# A nanobody against a ribonuclease P protein

The surface we are looking at combines helices, strands and loops, with aromatic side chains lying among charged ones. It belongs to the protein component of ribonuclease P from Planctomycetia, and the binder covering it is a nanobody. Nobody has measured binding here: every structure and outcome is a computed prediction.

The target: MAFRFQKSDRLLTSFEFQRVYESGMHAADDTLVVIVSPNSLAISRLGLAVSRKAGNAVMRNCWKRRIREAFRTTRSDFPIGLDIVVRPRKGGTPDSRLIHQSLSRLINKASKKTDSQSSSGGMTG

The starting nanobody: QVKLQESGGGLVQPGGSLRLSCASSVPIDDFIIMGWYRQAPGKQRELVAGIFDDGRTVYADSVKGRFTISRDDAKNTVFLQMNSLTTEDTAVYYCNALYIDDDTRRRYWGQGTQVTVSS

Numbering runs sequentially along each chain, not by an antibody scheme. Mutated residues are always the nanobody's, and the residues they touch are the target's. Each candidate is built on the best design so far and compared with it.

## 1. Phe52 to Asp, Arg56 to Asp

We begin in CDR2. Phe52 rests against Phe17, Gln18 and Tyr21, while Arg56 lies on Phe17 and hydrogen-bonds to the Leu48 backbone. According to the prediction, the double aspartate binds far worse than the start.

Asp52 holds no steady contact, and Asp56 only grazes Ser14. Short, charged side chains probably make poor covers for an aromatic patch.

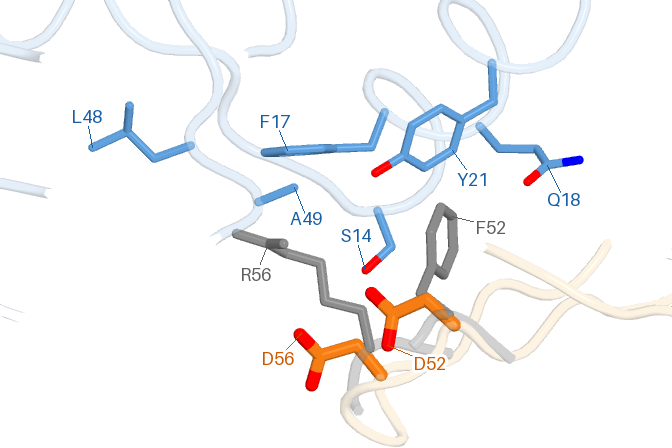
Phe52 to Asp and Arg56 to Asp near the target's Phe17, Gln18 and Tyr21, with old side chains gray, new ones orange and target residues blue. In every panel, a dashed line is a polar contact in that particular model; some don't hold up in repeat predictions, and the text doesn't count them.

## 2. Arg56 to Asp, Tyr59 to Phe

Now Arg56 gives way to aspartate alongside a mutation of Tyr59, which brushes Phe15. With these in place, the modelled target is engaged less well.

Asp56 again loses Phe17 and Leu48, and Phe59 touches nothing steadily. Since Tyr59 had little contact to lose, the arginine is the likelier cause.

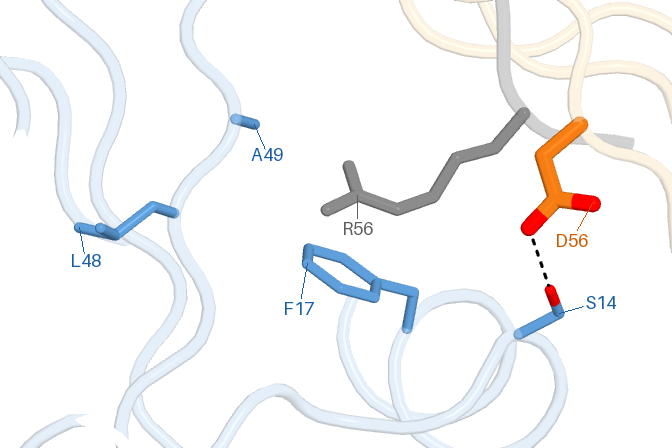
Arg56 to Asp beside the target's Phe17 and Leu48.

## 3. Arg56 to Leu, Thr104 to His

Here leucine replaces Arg56 over Phe17, and histidine replaces CDR3's Thr104, whose backbone hydrogen-bonds to His26. The binder is expected to bind less tightly.

Leu56 barely reaches Ser14, and His104 barely reaches His26. Being hydrophobic is apparently not enough to keep position 56 on Phe17.

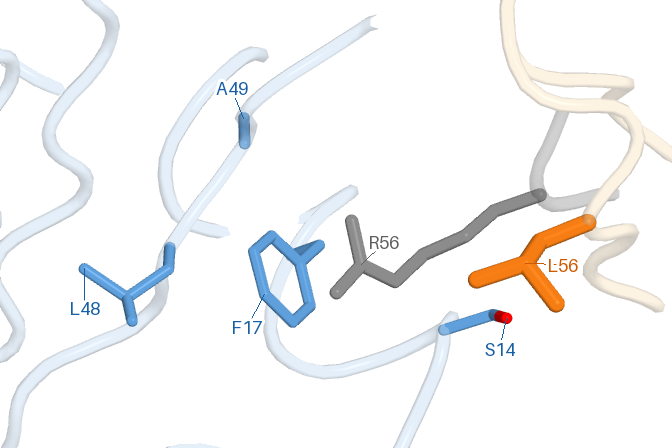
Arg56 to Leu with the target's Ser14, Phe17 and Leu48.

## 4. Phe52 to Met, Asp102 to Glu

Phe52 sits on the aromatic patch, and Asp102 has a salt bridge to Arg89 and a backbone hydrogen bond to His26. In the model, this pair seems to help binding, so we carry both forward.

Met52 keeps the ring's partners and adds Ser14, perhaps because a flexible chain follows the helix better. Glu102 loses the His26 bond but keeps the bridge and packs against Ala28 and Arg89, though close to the target's like-charged Asp30. Either mutation could explain the gain.

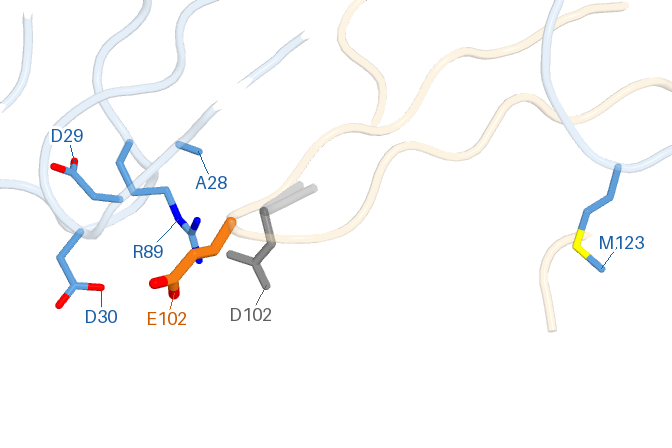
Asp102 to Glu among the target's Ala28, Asp30 and Arg89.

## 5. Asp30 to Asn, Arg107 to Pro

The nanobody's Asp30 now forms a salt bridge with Lys53, and Arg107 forms one with Glu22. The predicted affinity of this candidate comes out far behind.

Both bridges vanish: Asn30 hardly meets Lys53, and Pro107 has no steady partner. The lost charges probably matter, and proline may also strain CDR3.

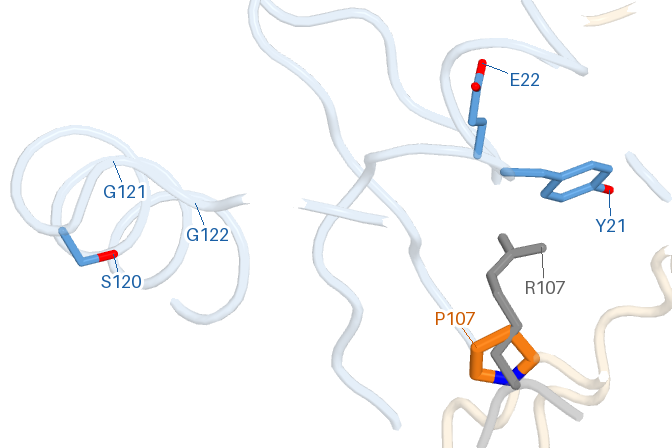
Arg107 to Pro near the target's Tyr21 and Glu22.

## 6. Ile32 to Val, Arg56 to Met

Ile32, in CDR1, packs against Tyr21 and Arg87. Arg56 lies along Ser14 and Phe17, bonded to Leu48. Set against the best design so far, computed binding is about the same, and neither mutation is kept.

Val32 retains both partners. Met56 loses the hydrogen bond but preserves the packing, which suggests that a long, unbranched chain does part of arginine's job.

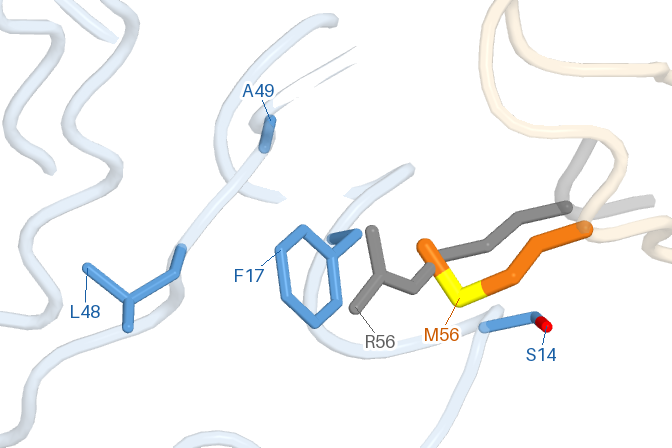
Arg56 to Met beside the target's Ser14, Phe17 and Leu48.

## 7. Asp29 to Glu, Arg56 to Ala

The nanobody's Asp29 leans on Lys53 and bonds to it through the backbone, while Arg56 spans Ser14, Phe17 and Leu48. The prediction has this candidate binding far worse.

Glu29 keeps only the backbone bond, and Ala56 scarcely touches Ser14. Thinner packing at both sites may account for the drop.

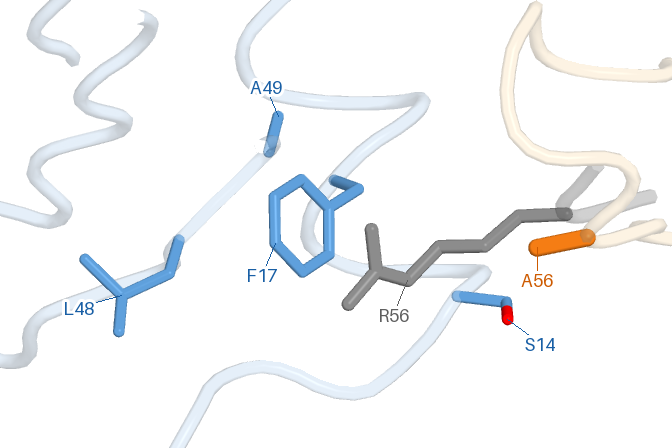
Arg56 to Ala with the target's Phe17, Leu48 and Ala49.

## 8. Ile32 to Val, Gly55 to Asp, Thr104 to His

Ile32 touches Tyr21 and Arg87, Gly55 has no steady contact, and Thr104 by now only skims His26. With all three mutated, the target is predicted to be engaged better, and this becomes the best design so far.

Val32 and His104 behave much like their predecessors, while Asp55 gains a salt bridge to the target's Arg52. That bridge is a plausible explanation, although nothing isolates it.

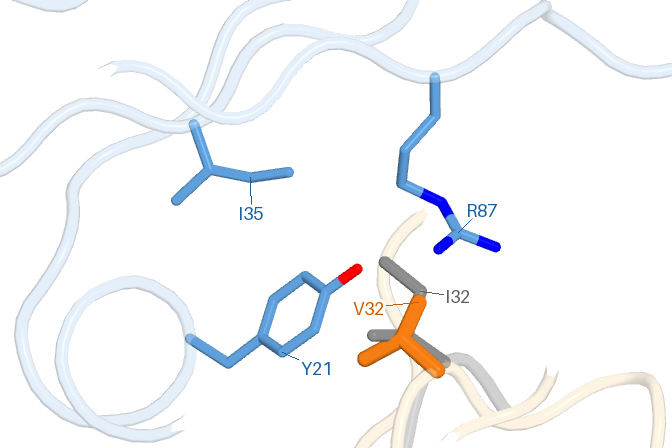
Ile32 to Val near the target's Tyr21, Ile35 and Arg87.

## 9. Val32 to Ile, Asp53 to Ser, Arg56 to His

Val32 and Asp53 both meet Arg87, the aspartate through a salt bridge while it also rests on Ser51. Arg56 still covers Phe17. This binder is expected to bind far less tightly.

The model cannot place it on the target with confidence, so we have no new contacts to interpret.

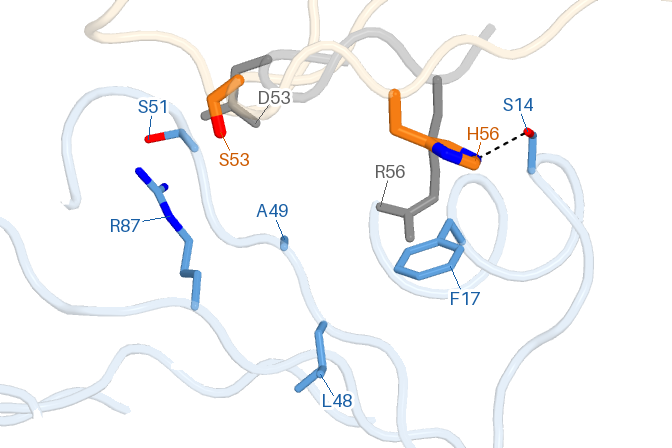
Arg56 to His and Asp53 to Ser with the target's Phe17, Leu48, Ser51 and Arg87.

## 10. Val32 to Ile, Asp53 to Ser, Arg107 to Asn

We repeat those two mutations beside Arg87, this time also replacing Arg107, the partner of Glu22. The combination seems to hurt predicted binding badly.

Ile32 packs as valine does, but Ser53 barely touches Ser51 and Arg87, and Asn107 lets go of Glu22. Neutral polar groups seem to be weak substitutes for these salt bridges.

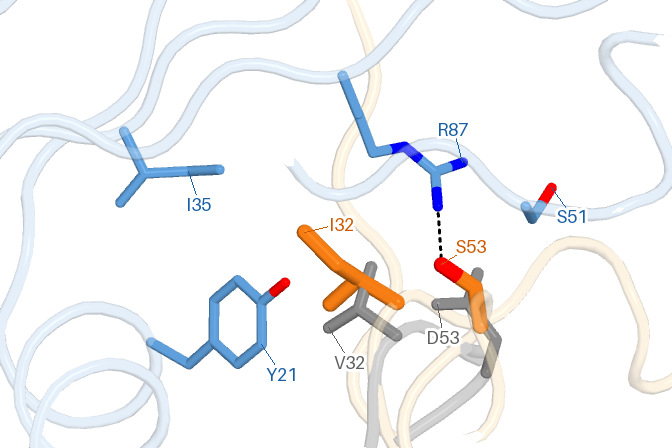
Val32 to Ile and Asp53 to Ser near the target's Tyr21, Ser51 and Arg87.

## 11. Glu102 to Leu, Arg106 to Glu

Glu102 pairs with Arg89 but sits near the target's Asp30, and Arg106 has no steady contact. The computed affinity comes out ahead, and both mutations stay.

Leu102 packs on Arg89 and restores the backbone bond to His26. The nanobody's Asp101 gives up its own His26 bond and takes over the salt bridge to Arg89. So a repulsion is probably relieved while the charge pairing survives. Glu106 stays out of steady contact, leaving its contribution unclear.

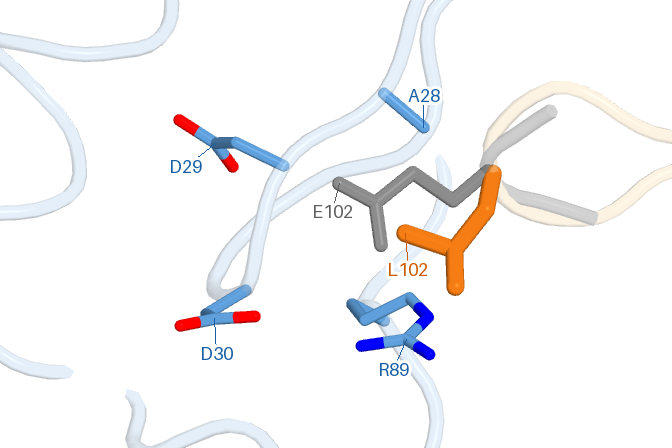
Glu102 to Leu among the target's Ala28, Asp30 and Arg89.

## 12. Ile33 to Leu, Met52 to Phe, Leu102 to Arg

Ile33 rests on Gln18, Met52 stretches from Ser14 to Tyr21, and Leu102 lies against Arg89. Next to the best design so far, modelled binding is inferior.

Leu33 barely makes contact, and Phe52 gives up Ser14. Arg102 bridges to the target's Asp30 but brings positive charge up against Arg89. Any of these could contribute.

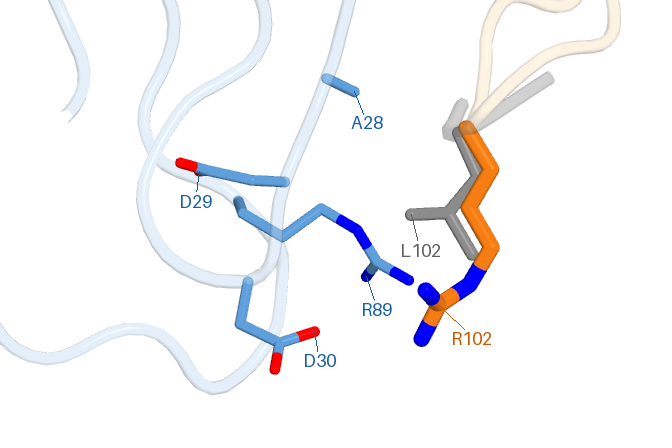
Leu102 to Arg near the target's Asp30 and Arg89.

## 13. Arg56 to Met, Arg105 to Leu

Both arginines hydrogen-bond to the target's backbone, Arg56 at Leu48 and Arg105 at Tyr21 and Glu22. According to the prediction, this candidate binds worse.

Met56 keeps its packing without the bond, and Leu105 settles on His26. The nanobody's Arg107 takes up the vacated Tyr21 and Glu22 bonds but loses its salt bridge. Methionine appeared tolerable earlier, so I suspect position 105.

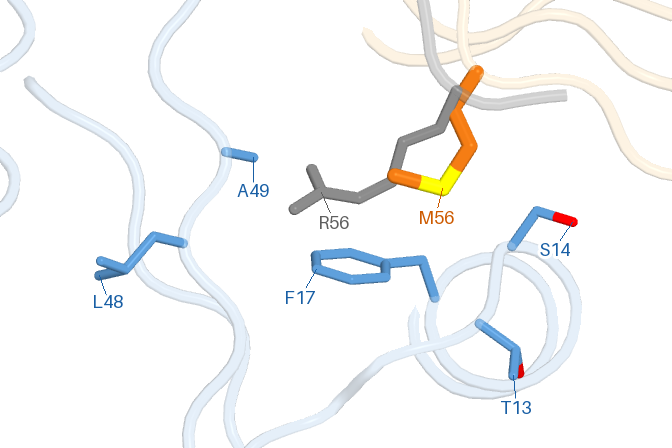
Arg56 to Met with the target's Ser14, Phe17 and Leu48.

## 14. Val32 to Asp, Arg56 to Val

Val32 packs on Tyr21 and Arg87, and Arg56 on Ser14 and Phe17. With these mutations, the target is engaged far less well in the model.

Asp32 bridges to Arg87 but abandons Tyr21, and the nanobody's Asp53 loses its own bridge to Arg87. Val56 has no steady contact. The design apparently just swaps one bridge for another while shedding packing.

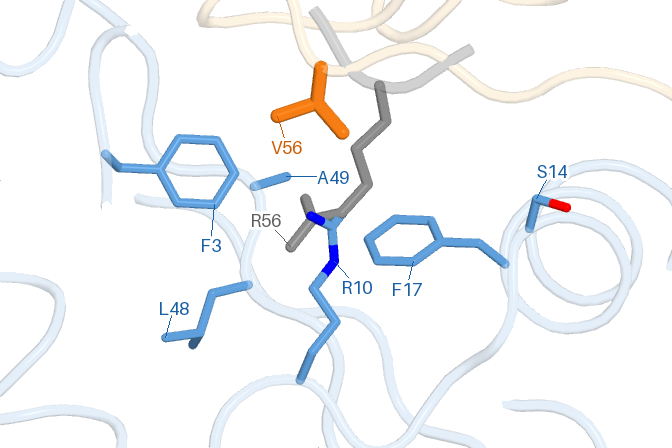
Arg56 to Val near the target's Ser14, Phe17 and Leu48.

## 15. Arg56 to Met, Leu102 to Arg

Arg56 holds Phe17 and the Leu48 backbone, while Leu102 touches Arg89 and His26. We expect this binder to bind less tightly.

Met56 again lacks the hydrogen bond. Arg102 again reaches the target's Asp30 while crowding Arg89, and the nanobody's Asp101 stops packing there. With a target charge of each sign nearby, a neutral residue may suit position 102 best.

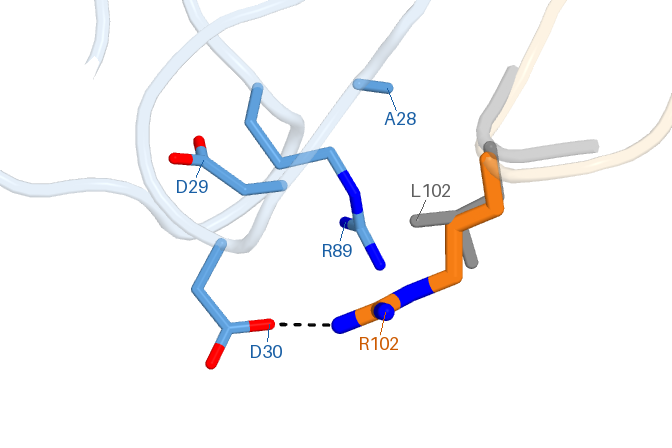
Leu102 to Arg beside the target's Asp29, Asp30 and Arg89.

## 16. Ile33 to Pro, Asp54 to Ile, Ile100 to Thr

Ile33 touches Gln18, Asp54 skims the stretch from Leu48 to Ser51, and Ile100 packs on His26 and Ile35. Together, the mutations seem to hurt computed binding severely.

Pro33 shifts to Tyr21, and Ile54 remains marginal. Thr100 gains a backbone bond to Arg87 but loses Ile35. The nanobody's Val32, Asp53 and Leu98 each lose packing too, suggesting a wider disturbance.

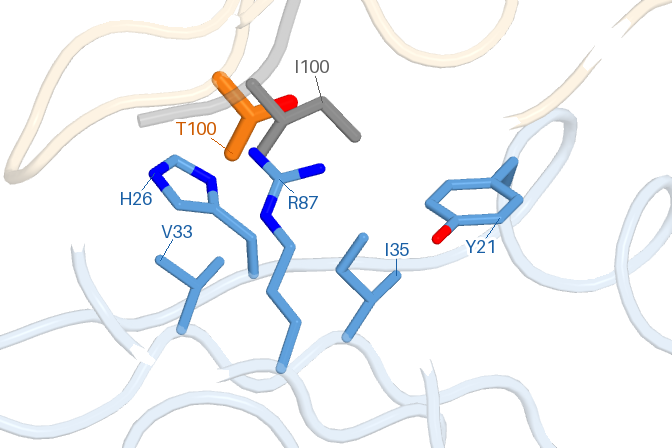
Ile100 to Thr with the target's His26, Ile35 and Arg87.

## What this target wants

The best design overall is candidate 11, with a confidently modelled interface and predicted binding far better than the start. It carries Ile32 to Val, Phe52 to Met, Gly55 to Asp, Asp102 to Leu, Thr104 to His and Arg106 to Glu.

Its sequence: QVKLQESGGGLVQPGGSLRLSCASSVPIDDFVIMGWYRQAPGKQRELVAGIMDDDRTVYADSVKGRFTISRDDAKNTVFLQMNSLTTEDTAVYYCNALYIDLDHRERYWGQGTQVTVSS

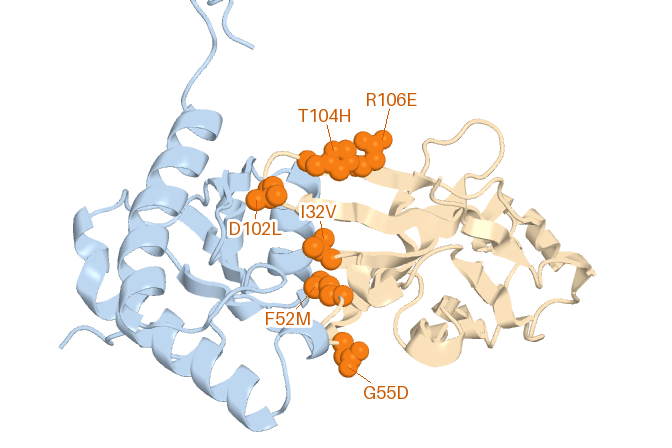
The final complex, with the target pale blue, the nanobody pale orange and side chains that differ from the start as orange spheres.

Remembering that these mutations came in groups, what do the predictions favor? First, hydrophobic cover for the target's Phe17, Tyr21 and Ile35, supplied by the nanobody's Val32, Met52, Leu98 and Ile100. Position 56 wants a long side chain lying on Phe17, preferably arginine, which also bonds to the Leu48 backbone.

Second, they favor matched charges around that patch. The nanobody's Asp30, Asp53, Asp55 and Asp101 meet the target's Lys53, Arg87, Arg52 and Arg89 respectively, while its Arg105 and Arg107 hold the backbone around Tyr21 and the charge of Glu22.

What they disfavor is a short or branched residue at nanobody position 56, aspartate at 32 or 52, the loss of established salt bridges, and a charge at 102, where leucine sits between the target's opposing charges without repelling either.